A phenylalanine projecting from a helix of a Micrococcales polyketide cyclase marks the site considered here, and side chains from several helices of a 67-residue minibinder gather around its ring. All structures and binding effects described below are computed predictions, and none has been measured.

Target sequence: MKYTQEIVVDVPRARFIELFDDPDNLPKWQSGLISFEPLSGEPGRPGAKSRLTFKRGKGTMEMIETITDRDLPDVFEATYDAKGVHNICRNEFHEAGSHATRWVAHNVFEFTGAMKFAGALFGKSFPKASYKYQEAFKAFAESQPKP

Starting binder sequence: SRRRRLRLLDKFLDEIIEFLYNNFGDPDDYADDDNAELIREFIEDPQKFIEDYPDKVDDALDELEDE

This is the structural model for those sequences.
């Protein structure tokens, strides 16, 4: 399953990246994030793995993030793994004039085993969920004081 | 066959429900998602869901391996 979504955030790209790349900001815009635990590799560099835990309803969801490409301010790519699910998320950041950034997110989801049933039946909900994270960052970034 | 694929689904039903709950969980988290109601119905009573939505289930069963 593949989809591409984009959003315009009304901050210059340098400011966008400053806010996006700061780990202290993750809980401020990623709704439900409980913890981010580095597991291996150098944090922030390609090859780094981290465990993310999110609150989902009354339970939690755990996934492993692996950074696969970091060429900021242009590109950030990571994979996200949970049981039977592999997501590849490649982010591109384009200047949209001198005061805005166009954030393009490319997503690939691969389901294995029994999760193929769930992916086939309910997979259309994934793009909507991904876009809410983009909207959350937009709201966060645009509410921040100018440097 | 459909019967064989339903037996395969039944074998992994608990794992599928856990996945759905963890990813789509409480319908209140997805108030604007038409699938939120269907997800809740499947989690609450998967056998009734299979009976109530045979075409959707059959389409999704085609993704399961028979072997």
């Amino acid at each position: 399953m593949k989809y591409t979504q984009e959003i315009v955030v009304d901050v210059p790209r340098a400011r966008f990246i400053e806010l996006f790349d700061d780990p202290d900001n993750l809980p401020k815009w990623q709704s439900g994030l409980i913890s981010f635990e580095p597991l291996s590799g150098e944090p922030g560099r390609p090859g780094a793995k981290s465990r993310l835990t999110f609150k989902r309803g009354k339970g939690t969801m755990e996934m492993i993030e692996t950074i696969t490409d970091r060429d900021l301010p242009d590109v950030f790519e990571a994979t996200y793994d949970a049981k039977g699910v592999h997501n590849i998320c490649r982010n591109e950041f384009h200047e949209a004039g001198s005061h805005a950034t166009r954030w393009v997110a490319h997503n690939v989801f691969e389901f294995t085993g029994a999760m193929k049933f769930a992916g086939a039946l309910f997979g259309k909900s994934f793009p909507k969920a991904s876009y809410k994270y983009q909207e959350a960052f937009k709201a966060f970034a645009e509410s921040q004081p100018k440097p | 066959s459909r019967r064989r694929r339903l037996r395969l689904l039944d074998k992994f039903l608990d794992e599928i429900i856990e996945f759905l709950y963890n990813n789509f969980g409480d319908p209140d988290d997805y108030a604007d998602d038409d699938n939120a109601e269907l997800i809740r119905e499947f989690i609450e009573d998967p056998q009734k869901f299979i009976e109530d939505y045979p075409d959707k289930v059959d389409d999704a069963l085609d993704e399961l391996e028979d072997e």

That residue, Phe117, belongs to a hydrophobic helical surface of the target that includes Ala114, Met115, Leu121, Phe122 and Phe126. Beside it lie the strand residues Met61, Val85, Phe109 and Phe111, and a basic loop running from Arg56 to Thr60. Each mutant is made from, and compared with, the current lead, initially the starting binder.

## N23F

Asn23, in the binder's first helix, only grazes the target's Arg56 and Met61. Its replacement with phenylalanine is predicted to be strongly advantageous, and the mutant becomes the current lead. The ring lies against the target's Phe109, Phe126 and Ala129, while its backbone forms a hydrogen bond to Tyr133. The gain probably comes from filling a hydrophobic recess between strand and helix that the small, polar asparagine leaves vacant.

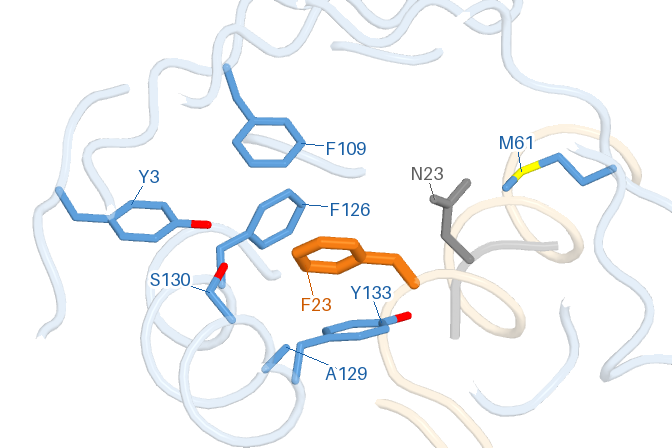
N23F, with the old side chain in gray, the new one in orange and target residues, including Phe109, Phe126, Ala129 and Tyr133, in blue. Throughout, dashed lines are the polar contacts of just the one model drawn; a bond that most other predictions lack is treated as absent in the text.

## Y21E

Binder Tyr21 rests against Gly57 in the target's loop. Glutamate here is computed to be favorable and is carried forward. It keeps the Gly57 contact, while binder Glu18 loses a hydrogen bond to the backbone of target Gly59, so the contacts alone do not explain the gain. A negative charge may suit the neighboring Arg56 and Lys58, although no salt bridge appears.

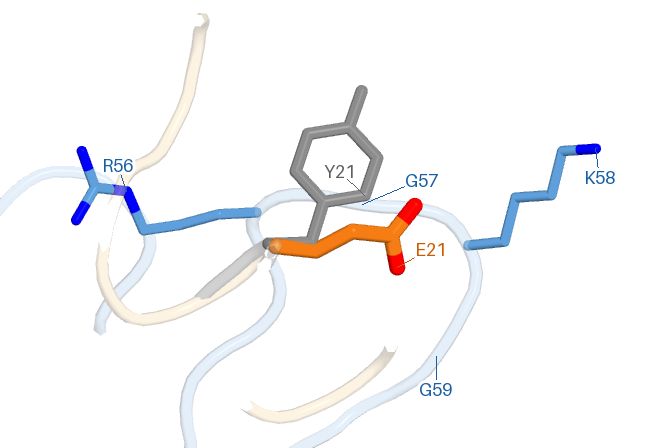
Y21E beside the target loop from Arg56 to Gly59.

## A60G

In the binder's fourth helix, Ala60 meets the target's Phe117, Ala120 and Leu121. Removing its methyl group is predicted to be tolerated, and the current lead stays as it is. Glycine only skims the same residues, which suggests that the methyl contributes little.

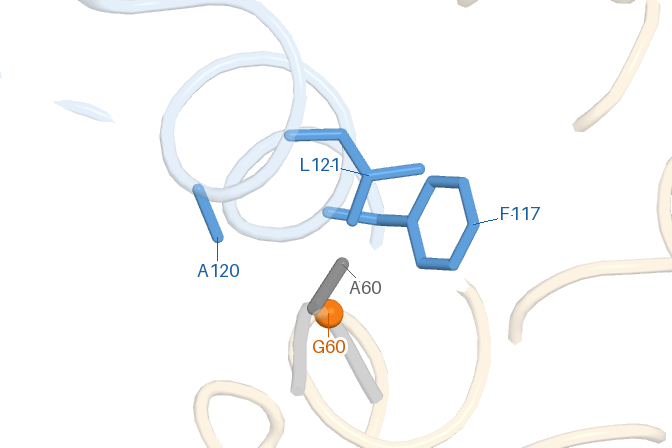
A60G with target residues Phe117, Ala120 and Leu121.

## F19I

Phe19 of the first helix reaches across the target's Met61, Val85, Phe111, Met115 and Phe126. Isoleucine in its place is predicted to be severely damaging. Of those partners only Met115 remains, and binder Ile16, Glu18 and Asn22 also lose contacts. The shorter, branched side chain apparently cannot span a pocket lined by both strand and helix residues.

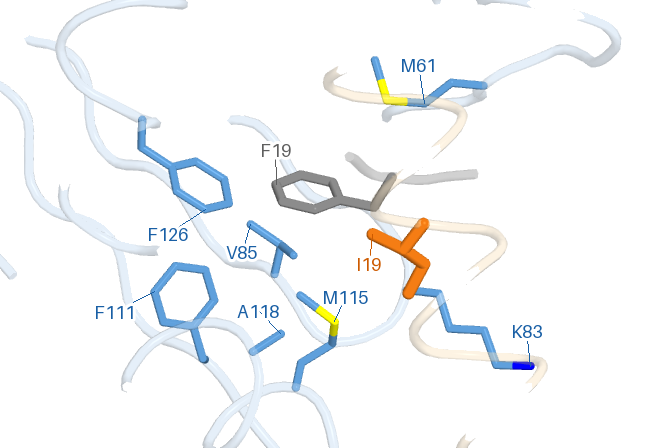
F19I among target residues including Met61, Val85, Phe111, Met115 and Phe126.

## G25N

Gly25, in the loop after the binder's first helix, makes only glancing contact with target Arg56. The asparagine mutant is computed to be unfavorable. Its amide forms hydrogen bonds to the target's Ser31 and Arg56, but those from binder Asn22 to the Arg56 backbone and from binder Asp33 to target Ser125 disappear. Glycine may permit a turn that keeps these flanking residues in position.

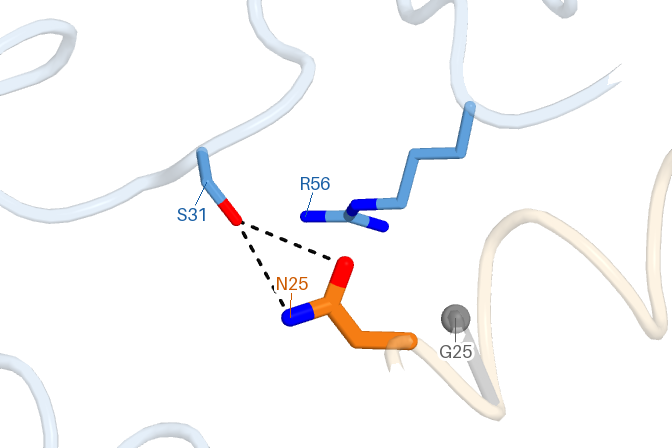
G25N with target residues Ser31 and Arg56.

## E18A

Binder Glu18 lies against target Gly59. Shortening it to alanine is predicted to be neutral, so the current lead keeps glutamate. Ala18 just brushes the target's Thr60 and Met61, while binder Glu21 gains hydrogen bonds to the backbone of target Lys58 and Gly59. These may compensate for whatever the longer side chain supplies.

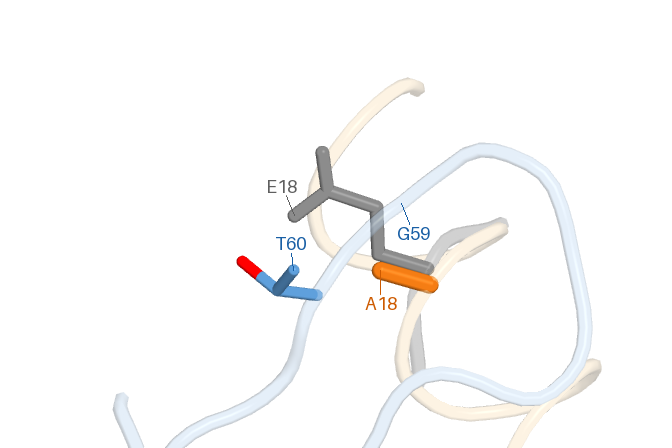
E18A beside target residues Gly59 and Thr60.

## V57S

Val57 in the fourth helix is among the binder residues surrounding target Phe117. Serine is predicted to be tolerated, though it is not adopted. It retains only marginal contact with the ring, which probably remains well enough covered by other binder side chains.

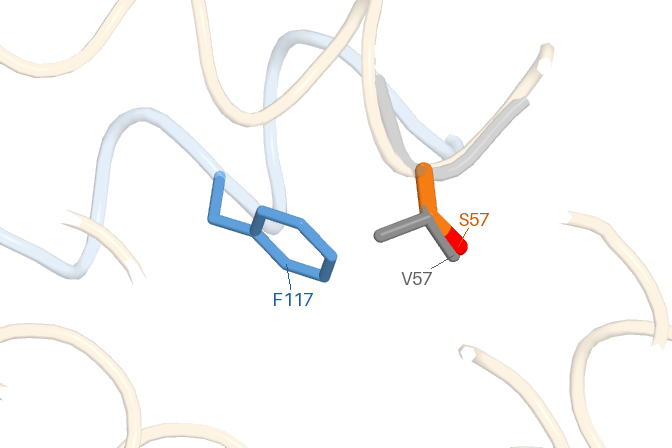
V57S next to target Phe117.

## F23N+D33P

This mutant restores asparagine at binder Phe23, which contacts the target's Phe109, Phe126 and Ala129. It also puts proline at the loop residue Asp33, which hydrogen bonds to target Ser125 and touches Lys128. Together the replacements are computed to be highly unfavorable. Asn23 reaches only Met61, Pro33 has no persistent target contact, and binder Phe19 loses Met61 and Phe111. Given the N23F result, the emptied recess probably explains much of the decline, while the share due to proline is unknown.

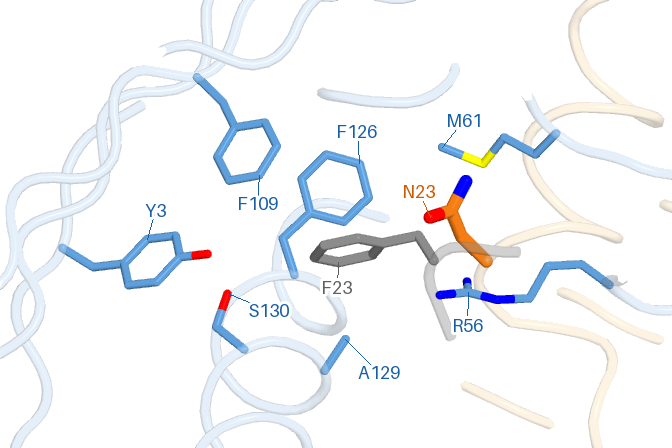
F23N with target residues including Met61, Phe109, Phe126 and Ala129.

## F24H

At the end of the first helix, Phe24 sits against the target's Phe122, Ser125, Phe126 and Ala129. Histidine is predicted to be damaging here. It keeps only Ser125, and binder Leu20 parts from target Ala118. A smaller, more polar ring seems a poor match for this largely hydrophobic patch.

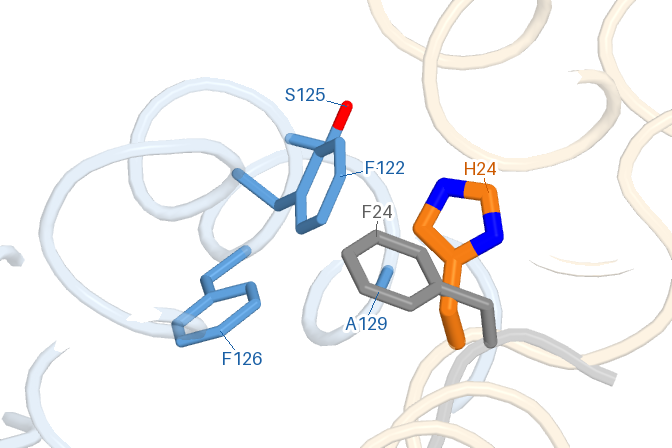
F24H with target residues Phe122, Ser125, Phe126 and Ala129.

## F24Q+A60G

Glutamine now replaces Phe24 on that same patch, and glycine replaces Ala60 beside the target's Phe117, Ala120 and Leu121. The pair is computed to be unfavorable. Gln24 finds no lasting partner, and Gly60 only grazes Phe117 and Ala120. Because A60G alone is tolerated, the likely cause is the loss of the phenyl ring, in agreement with F24H.

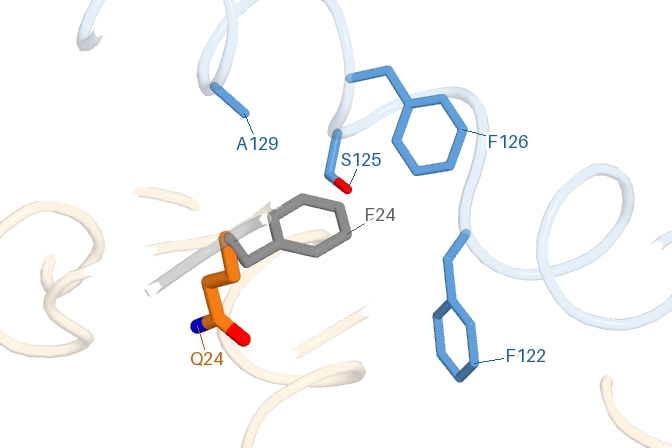
F24Q with target residues Phe122, Ser125, Phe126 and Ala129.

## I16L

Ile16 in the first helix contacts the target's Ala114 and Met115. Exchanging it for its isomer leucine is predicted to be damaging. Leu16 leaves Ala114, keeps Met115 and adds Phe117 and Ala118, so the contacts offer no clear explanation. Moving the branch farther along the side chain may give a more awkward fit.

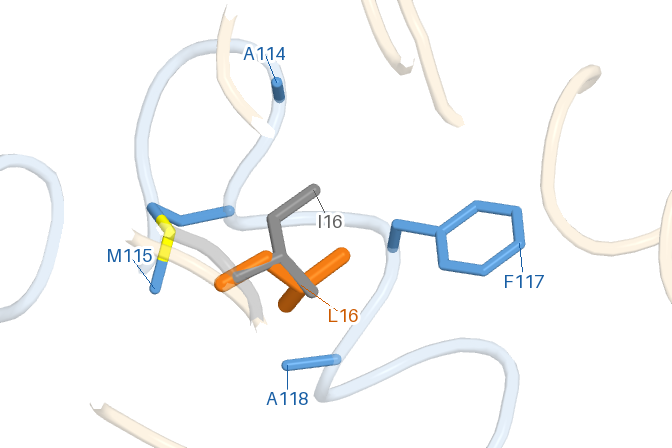
I16L with target residues Ala114, Met115, Phe117 and Ala118.

## A60V+E63K

Both replacements fall in the fourth helix, where Ala60 meets the target's Phe117, Ala120 and Leu121, and Glu63 touches Ala120. The mutant is predicted to be very damaging. Val60 keeps the partners of alanine, whereas Lys63 makes no stable target contact. Valine may crowd a close approach between helices, and lysine may be repelled by target Lys116, but the two effects cannot be separated.

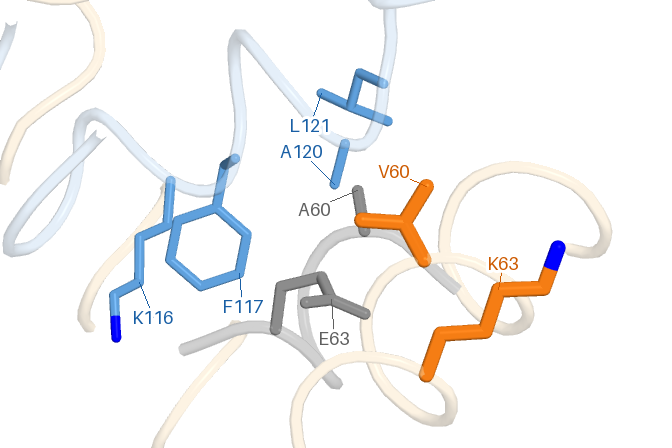
A60V+E63K with target residues Lys116, Phe117, Ala120 and Leu121.

## I39W+L61I

Ile39 in the binder's second helix touches target Phe122, and Leu61 in the fourth touches Phe117. Replacing them with tryptophan and isoleucine, respectively, is computed to be unfavorable. Both contacts persist, and Trp39 adds a hydrogen bond to target Ser125. In the first helix, however, Phe19 loses target Phe111 and Leu20 loses Ala118. The bulky indole might shift the binder's seating, although neither replacement is tested alone.

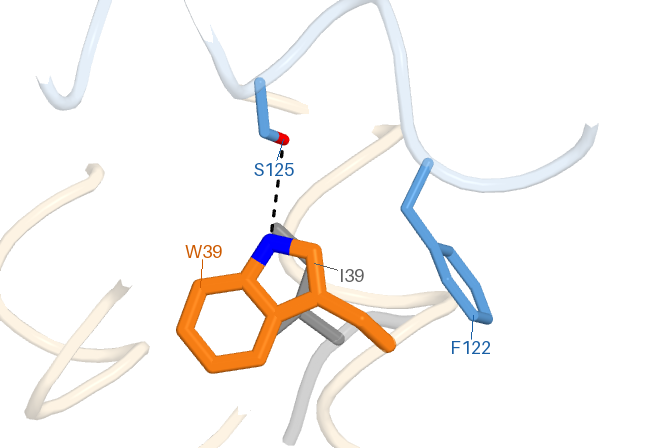
I39W beside target residues Phe122 and Ser125.

## F12H+D33I

Histidine replaces binder Phe12, which lies against target Ala114, and isoleucine replaces Asp33, which hydrogen bonds to target Ser125 and touches Lys128. This combination is predicted to be advantageous, and both replacements enter the current lead. His12 retains Ala114, Ile33 settles against Ser125, Lys128 and Ala129, and binder Asp32 gains a salt bridge to target Lys132. Broader nonpolar contact at the loop is a plausible explanation, but a contribution from histidine cannot be excluded.

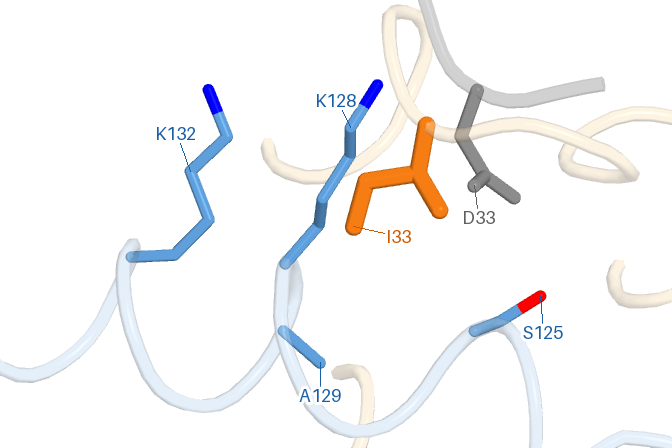
D33I with target residues Ser125, Lys128, Ala129 and Lys132.

## N22D

Binder Asn22 forms hydrogen bonds through its backbone to the target's Arg56 and Tyr133, and its side chain bonds to the Arg56 backbone. It also touches Met61. Aspartate here is computed to be unfavorable. It gains a salt bridge with Arg56 but loses the bonds to Tyr133 and the Arg56 backbone. Unlike an amide, a carboxylate cannot donate a hydrogen bond, and the new charge pair apparently does not make up the loss.

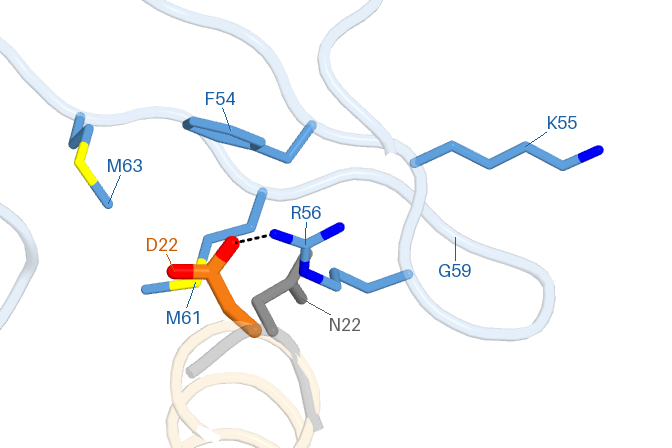
N22D with target residues including Phe54, Arg56 and Met61.

## I16M

Methionine takes the place of Ile16, next to the target's Ala114 and Met115. The replacement is predicted to be tolerated, leaving the current lead unchanged. Met16 keeps both partners and extends to Phe117 and Ala118, while binder Phe19 loses target Phe111 and binder Phe42 loses Leu121. Gains and losses may cancel, and the flexible, unbranched chain perhaps adapts where leucine cannot.

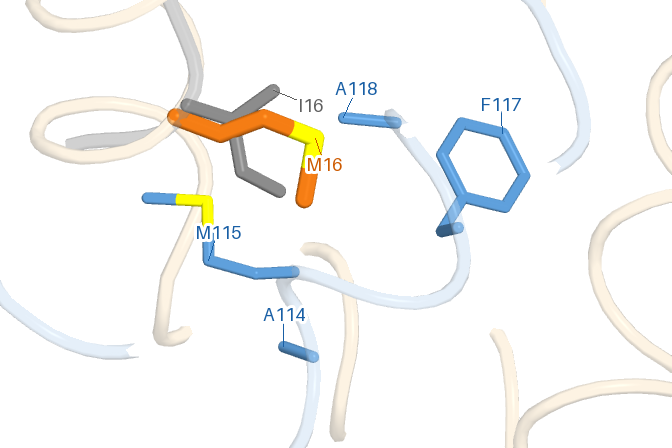
I16M with target residues Ala114, Met115, Phe117 and Ala118.

## E21Y

Binder Glu21, resting against target Gly57, reverts to tyrosine. This is predicted to be damaging. The ring touches Arg56 as well as Gly57, so lost contact is not the explanation. As with Y21E, the result points to a preference for negative charge near the basic loop.

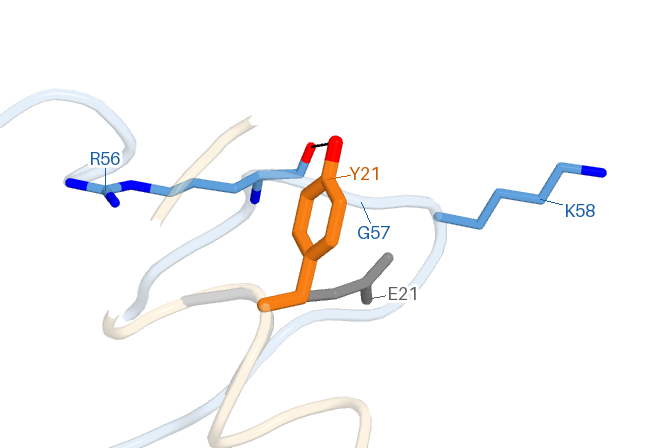
E21Y beside target residues Arg56, Gly57 and Lys58.

## The best design and the preferences of the site

The best design overall carries F12H+Y21E+N23F+D33I. It is computed to be far more favorable than the starting binder, and its interface is modelled with confidence.

Final binder sequence: SRRRRLRLLDKHLDEIIEFLENFFGDPDDYADIDNAELIREFIEDPQKFIEDYPDKVDDALDELEDE

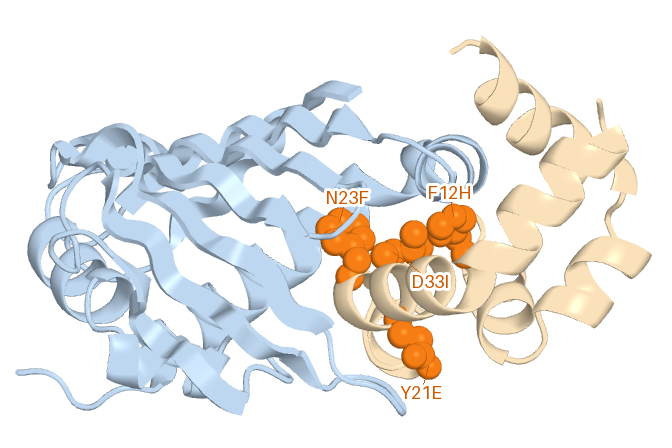
The whole final complex, with the target in pale blue, the binder in pale orange and the side chains that differ from the start as orange spheres.

Above all, the predictions favor phenylalanines on the binder's first helix. Phe19 spans the pocket around the target's Val85, Phe111 and Met115, Phe23 lies by Phe109 and Ala129, and Phe24 covers Phe122, with all of them meeting target Phe126. Toward the target's basic loop, they favor an acidic residue at binder position 21, an amide at 22 and glycine at 25. Position 16 accepts isoleucine or methionine, and His12 and Ile33 are favored as a pair. The side chains at 18, 57 and 60 can each be trimmed at little predicted cost.

The predictions argue against smaller or more polar residues at binder positions 19, 23 and 24, leucine at 16, and the combinations A60V+E63K and I39W+L61I. They also discourage adding a hydrogen bond or salt bridge at the expense of existing bonds to the target's backbone.